# A nanobody against Immunity protein 50, mutant by mutant

The target is Immunity protein 50, or possibly one domain of it. The site is a set of strands and adjoining loops, where a patch of aliphatic side chains is accompanied by acidic residues.

Target sequence: MRITLTALHSDPSSALWVDFRCAFGEGRGQWLGAPPQVAQEHEVELSLEDEFRWQHNLWASAGPEPQMTRDKDGLHITGQLLQVDEDGGAALAIGASIILLSVQGCTRPLPGFISLLARQVSLQPLAL

Starting nanobody, 113 residues: QVQLQESGGGLVQPGGSLRLSCAASGTTSPLKVLGWYRQAPGKERELVASISIDGYPFYAESVEGRFTISRDNVKNTLYLQMNSLKPEDTAMYYCRDFFSKSWGQGTQVTVSS

Structure prediction before any mutation:
């Protein structure tokens, strides 16, 4: 996913958090790369470390517009859930971008449009 | 351990076509979500297209209508059909397996007159 960094934050644990803008809106996540600068563009893989469960923090959505917003509760994402493996490993598409997550108790037909609330977001910059 | 090998790159004129392949080895199961990335000189990698295990494709806006991603789950092979190629498509093209986080070594595509 292509992002533009809009702010950097350090917490007491020395973890680096970034605010970002993307084609689908805006977000915040933990930066797993070398320290970046505000206004830089990066290609990242976004991962959600939350444990997702239907009707708790992951829901069906009427579709189809990919969206990403953040608020005081966390990061809200609408996209298309493509598959969930036997171990709960899953992939969510937002546009062409793939987001990896863990989903428990999925009994719905896939692929399908979903919305979720994430609180444990990580950003891995793509370095060759 | 998943290993990915791209092929089918080359030099082509503007408006030409190429078909890239990515062969997977080191696994007995079909890979899950796969994708193509590209990297132009002096730029970061960018996502070109992705495809689910069931063959649902997704495209970056810059390539939609010109490129077609596909897969063969029996051969465990990923494809990219590139039509109407432009000089701005010049890049190293990489295969990605999202779940194993594996990359191929890349295949060069050069579009010049």
């Amino acid at each position: 996913m292509r992002i533009t960094l809009t702010a950097l934050h350090s917490d007491p644990s020395s973890a680096l958090w970034v605010d970002f803008r993307c084609a689908f809106g805006e977000g915040r996540g933990q930066w797993l790369g070398a320290p970046p600068q505000v206004a830089q563009e990066h290609e990242v893989e976004l991962s959600l470390e939350d444990e997702f469960r239907w009707q708790h923090n992951l829901w069906a959505s009427a579709g189809p517009e990919p969206q990403m917003t953040r608020d005081k509760d966390g990061l809200h994402i609408t996209g298309q859930l493509l598959q969930v493996d036997e171990d709960g490993g899953a992939a969510l598409a937002i546009g062409a971008s793939i987001i990896l997550l863990s989903v428990q108790g999925c009994t719905r037909p896939l692929p399908g449009f979903i919305s979720l609330l994430a609180r444990q977001v990580s950003l891995q910059p793509l370095a060759l | 351990q998943v290993q990915l090998q791209e092929s089918g790159g080359g030099l082509v004129q503007p408006g030409g076509s190429l078909r890239l392949s990515c062969a997977a080895s080191g696994t007995t199961s079909p890979l899950k979500v796969l994708g193509w990335y590209r990297q132009a000189p002096g730029k970061e990698r960018e996502l070109v297209a992705s495809i689910s295990i069931d063959g649902y494709p997704f495209y970056a806006e810059s390539v939609e209508g010109r490129f077609t991603i596909s897969r063969d789950n029996v051969k465990n092979t990923l494809y990219l059909q590139m039509n109407s190629l432009k000089p701005e498509d010049t890049a190293m093209y990489y295969c990605r397996d999202f779940f194993s986080k594996s990359w191929g070594q890349g295949t060069q595509v050069t579009v010049s007159s």

Numbering is sequential along each chain and follows no antibody scheme. Nothing here has been measured: structures and outcomes alike are computed predictions.

At the outset, the binder's CDR2 lays F58 against target L82, A93 and A96. In CDR3, F98 meets target I98, F99 covers target G89, A90, A91 and L100, and R96 forms a salt bridge with target E45. CDR1 pairs K32 with target D85, while framework Y37 hydrogen-bonds to target E45.

## 1. F to I at position 58

When you put F to I at position 58 into the binder, predicted affinity rises. The isoleucine keeps target L82 and A96 but gives up A93. The surroundings adjust too: binder I53 gains a backbone hydrogen bond to target Q83, and binder S50 loses its bond to the backbone of target A96. A smaller hydrophobe may let CDR2 settle more comfortably. This becomes the working design.

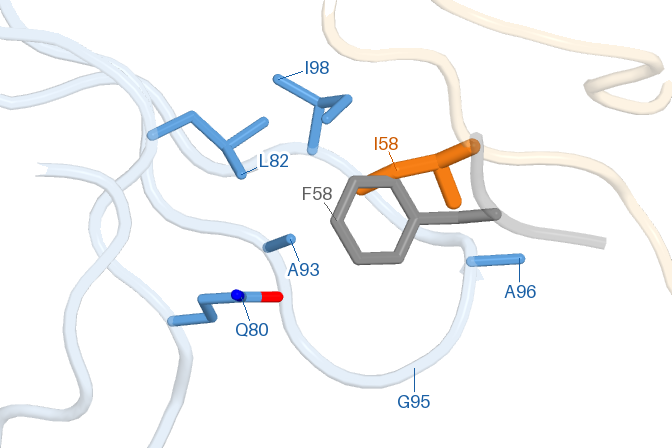
F to I at position 58, with the old side chain gray, the new one orange, and target residues including L82, A93 and A96 blue. In every panel, a dashed line is a polar contact in that particular model; the description keeps to bonds found in a majority of the models.

## 2. Y to T at position 56, I to V at position 58

Y to T at position 56 with I to V at position 58 appears very detrimental to predicted binding. Binder Y56 rests against target L82 and P111, which threonine only grazes, and valine keeps target A96 but loses L82. Shortening both CDR2 residues probably uncovers that leucine. Neither mutation is kept.

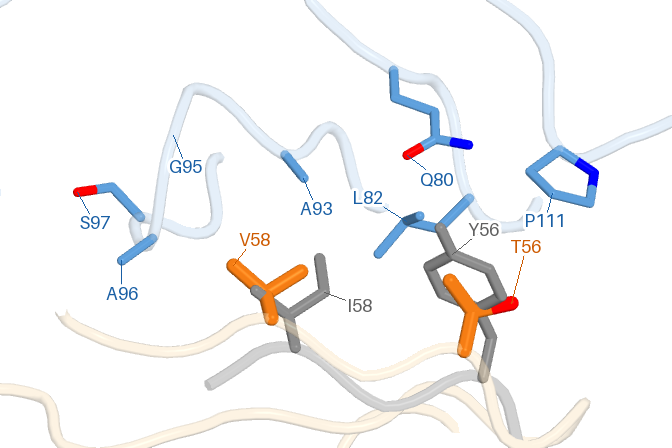
Y to T at position 56 and I to V at position 58, with target L82, A96 and P111.

## 3. K to G at position 32, S to T at position 52

When K to G at position 32 and S to T at position 52 are introduced, the modelled complex is tighter. Glycine forfeits the salt bridge to target D85, a residue that binder F99 now contacts. Threonine, with its extra methyl, reaches target L82, where serine only brushed target Q83. The added packing may outweigh the lost charge pair, though I cannot separate the two mutations. Both join the working design.

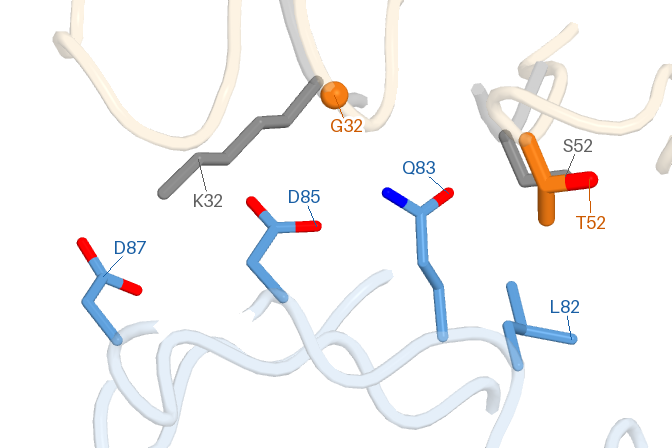
K to G at position 32 and S to T at position 52, with target L82, Q83 and D85.

## 4. G to L at position 32, T to S at position 52

It would seem that G to L at position 32 with T to S at position 52 leaves predicted affinity far lower. The binder can no longer be placed reliably, so contacts offer no explanation. Bulk in CDR1, loss of threonine's contact with target L82, or both could be responsible. The working design stands.

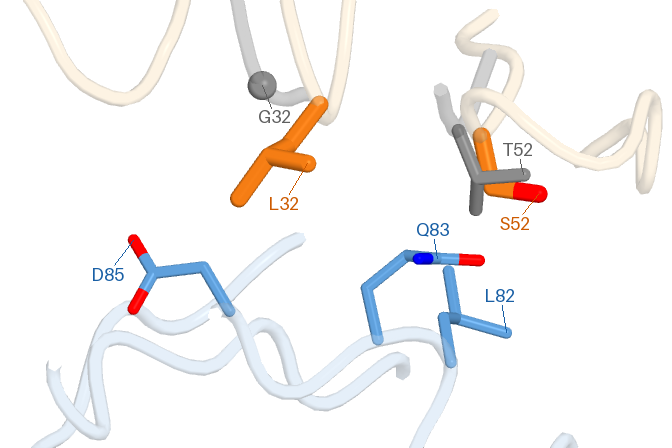
G to L at position 32 and T to S at position 52, with target L82, Q83 and D85.

## 5. F to H at position 99

When you put F to H at position 99 into CDR3, computed affinity falls sharply. Phenylalanine spreads over target D85, G89, A90, A91 and L100, whereas histidine finds no lasting partner. Glycine and alanine offer a flat, largely nonpolar surface that presumably suits the phenyl ring better than a smaller, polar one. Binder F99 stays.

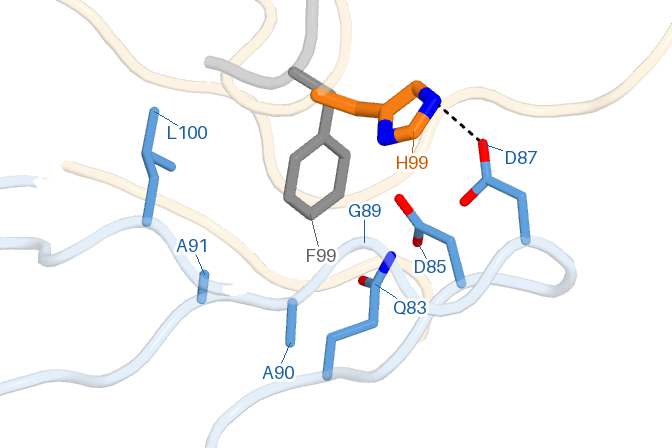
F to H at position 99, with target G89, A90, A91 and L100.

## 6. R to D at position 96, F to W at position 99

R to D at position 96 with F to W at position 99 appears severely damaging to modelled binding. The docking becomes uncertain, leaving no new contacts to read. Aspartate would put a negative charge where arginine paired with target E45, and tryptophan may overfill the phenylalanine's site. The mutant is dropped.

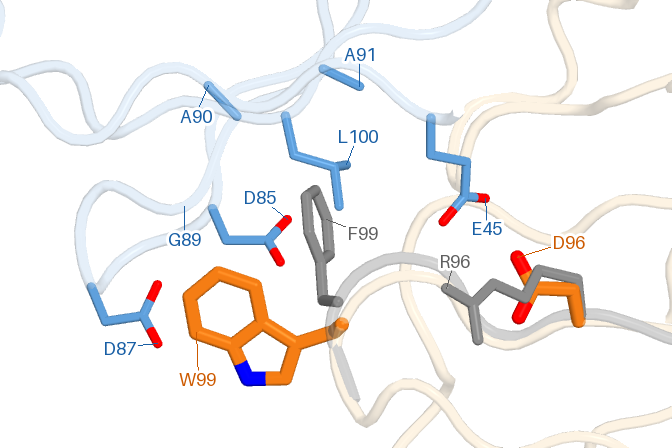
R to D at position 96 and F to W at position 99, overlaid on the working design's pose, with target E45, G89 and L100.

## 7. F to L at position 98

When F to L at position 98 is introduced, the predicted complex is much weaker. The binder's phenylalanine spans target I98 and L100, but leucine reaches only the former, and binder V33 also loses target A91. Hydrophobicity alone seems insufficient without the ring's breadth. Phenylalanine is retained.

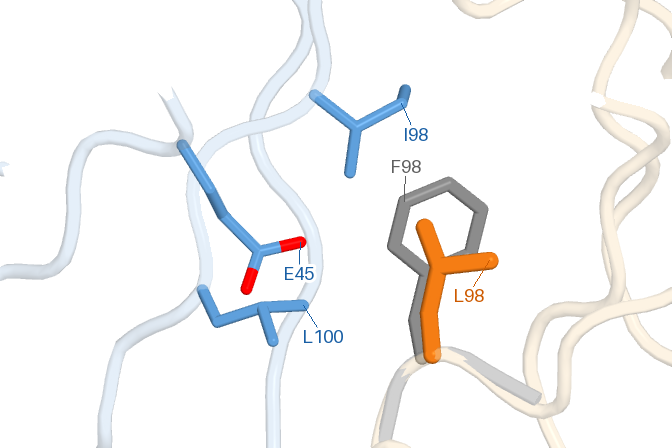
F to L at position 98, with target E45, I98 and L100.

## 8. R to Y at position 96

It would seem that R to Y at position 96 leaves computed affinity much lower. Tyrosine hydrogen-bonds to target E45 in place of the salt bridge. Binder K101 picks up a salt bridge to that glutamate without rescuing the mutant, which suggests that the placement of the positive charge matters. Arginine stays.

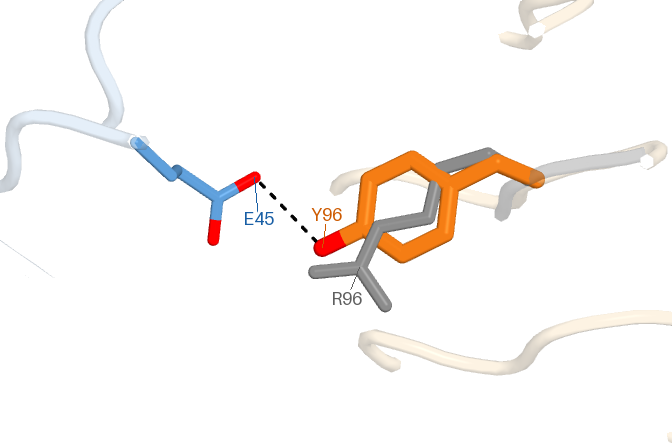
R to Y at position 96, with target E45.

## 9. R to G at position 96

Put R to G at position 96 into the binder, and expected affinity drops steeply. No dependable binding geometry emerges. Glycine removes the side chain that pairs with target E45 and may also loosen CDR3. Every replacement tried here lacks arginine's charge, a plausible common cause. The working design is unchanged.

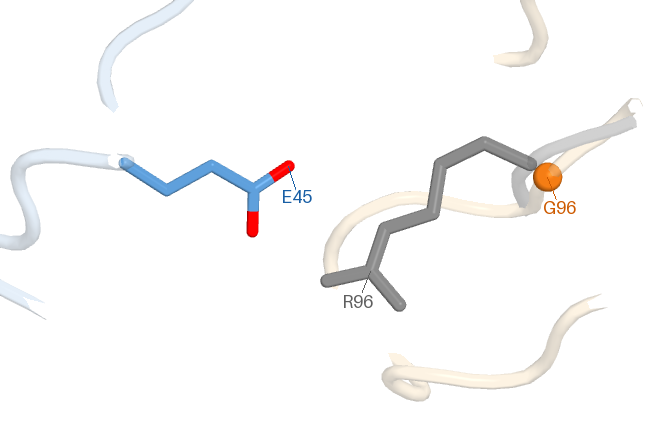
R to G at position 96, overlaid on the working design's pose, with target E45.

## 10. S to R at position 29, Y to L at position 56

S to R at position 29 with Y to L at position 56 appears beneficial to predicted binding. In CDR1, serine has no consistent partner, while arginine forms salt bridges with target E86 and D87. Leucine keeps target P111 but sheds tyrosine's contacts with target Q80 and L82, including the Q80 hydrogen bond. The new charge pairing is a tempting explanation, but neither mutation is tested alone. Both are carried forward.

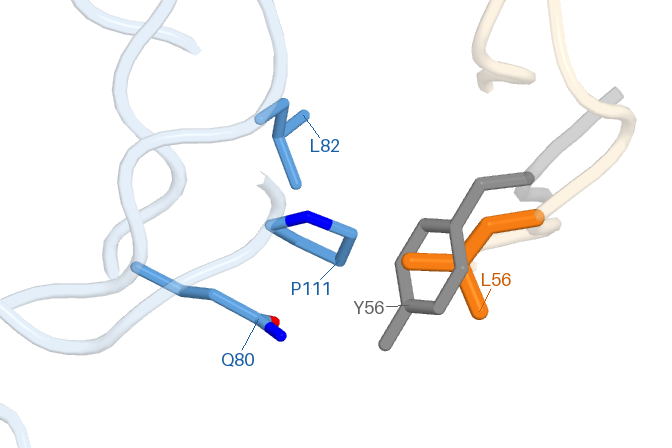
Y to L at position 56, with target Q80, L82 and P111.

## 11. F to L at position 98, F to W at position 99

When F to L at position 98 and F to W at position 99 are introduced, the modelled complex is far weaker. This time leucine keeps both target I98 and L100. Tryptophan touches target G89 and L100 but abandons Q83, D85, A90 and A91, and binder V33 loses target Q83 and A91. The larger ring may sit poorly, although the leucine was already costly alone. Both phenylalanines remain.

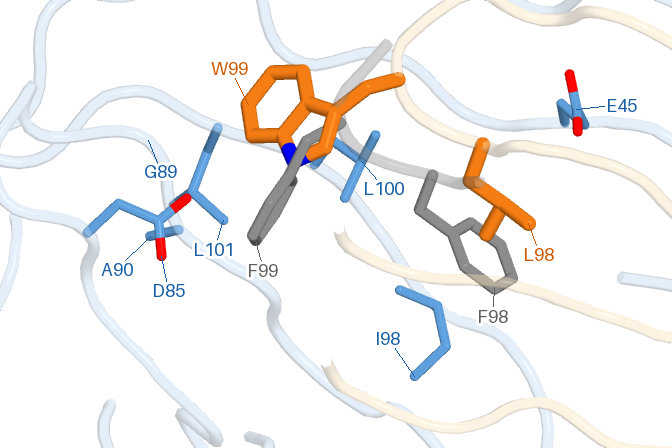
F to L at position 98 and F to W at position 99, with target G89, I98 and L100.

## 12. V to N at position 33, F to M at position 98

It would seem that V to N at position 33 with F to M at position 98 leaves expected affinity greatly reduced. The valine lies against target Q83 and A91, and the phenylalanine against target I98 and L100. The mutant's placement is too uncertain for comparison, but a polar amide and a flexible chain may serve this mostly nonpolar surface poorly. Neither is adopted.

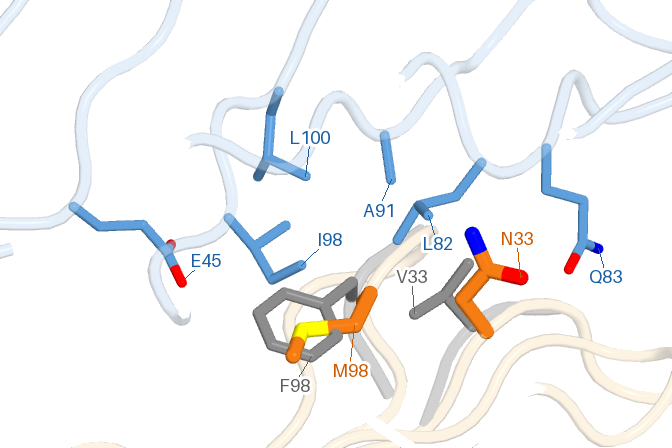
V to N at position 33 and F to M at position 98, overlaid on the working design's pose, with target Q83, A91, I98 and L100.

## 13. V to L at position 33

When you put V to L at position 33 into CDR1, predicted affinity rises. The side chain trades target Q83 and A91 for target I98, which binder S50 and F98 also touch. Leucine's extra reach probably fills out this hydrophobic cluster. It enters the working design.

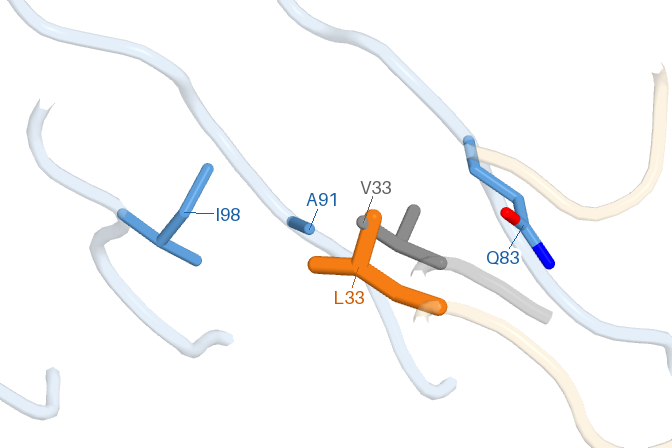
V to L at position 33, with target Q83, A91 and I98.

## 14. I to V at position 58

I to V at position 58, now alone, appears detrimental to computed binding. As in mutant 2, valine holds target A96 but lets go of L82. With phenylalanine also less favored, isoleucine seems to offer enough reach without excess bulk, and it stays.

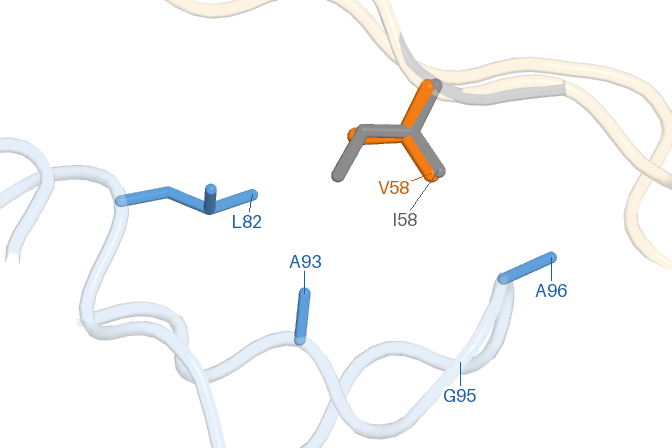
I to V at position 58, with target L82 and A96.

## 15. S to Y at position 50

When S to Y at position 50 is introduced, the predicted complex is much weaker. Tyrosine keeps serine's contact with target I98, adds target L82 and hydrogen-bonds to the backbone of target S97. In the binder framework, however, E44 loses its hydrogen bond to target H42, and E46 leaves target E43. The local gains do not explain the result; perhaps the bulky ring tilts the whole nanobody. Serine is kept.

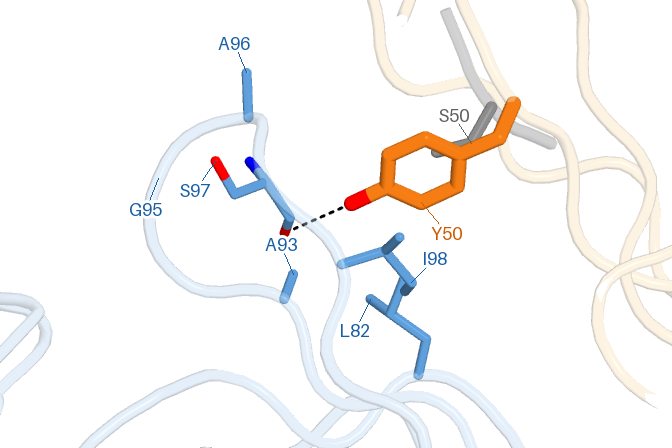
S to Y at position 50, with target L82, S97 and I98.

## What this target wants from a binder

The best design overall is mutant 13, predicted to bind far better than the start. Its new residues are R29, G32, L33, T52, L56 and I58.

Final sequence: QVQLQESGGGLVQPGGSLRLSCAASGTTRPLGLLGWYRQAPGKERELVASITIDGLPIYAESVEGRFTISRDNVKNTLYLQMNSLKPEDTAMYYCRDFFSKSWGQGTQVTVSS

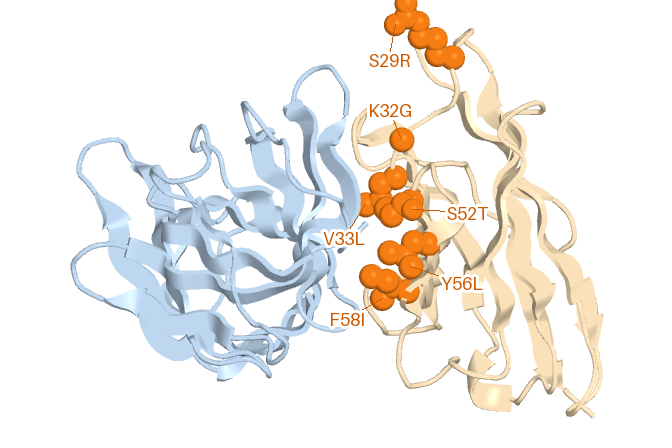
The final complex, with the target pale blue, the binder pale orange, and side chains that differ from the start as orange spheres.

The predictions favor closely fitted hydrophobic side chains over the target's aliphatic patch. Binder F98 covers target I98 and L100, F99 lies across target G89 to A91, L33 reaches target I98, and I58 spans target L82 and A96. Binder framework residues Y37, E44 and R45 add hydrogen bonds, though none is varied here.

They also favor arginine facing the target's acids, most clearly binder R96 against target E45. Binder R29 against target E86 and D87 fits that theme, but is supported only together with L56, just as G32 and T52 are supported only as a pair.

In the binder, the predictions argue against removing the charge at 96, replacing the phenylalanines at 98 or 99, shortening 58 to valine, or putting a large ring at 50, even when that ring makes new contacts.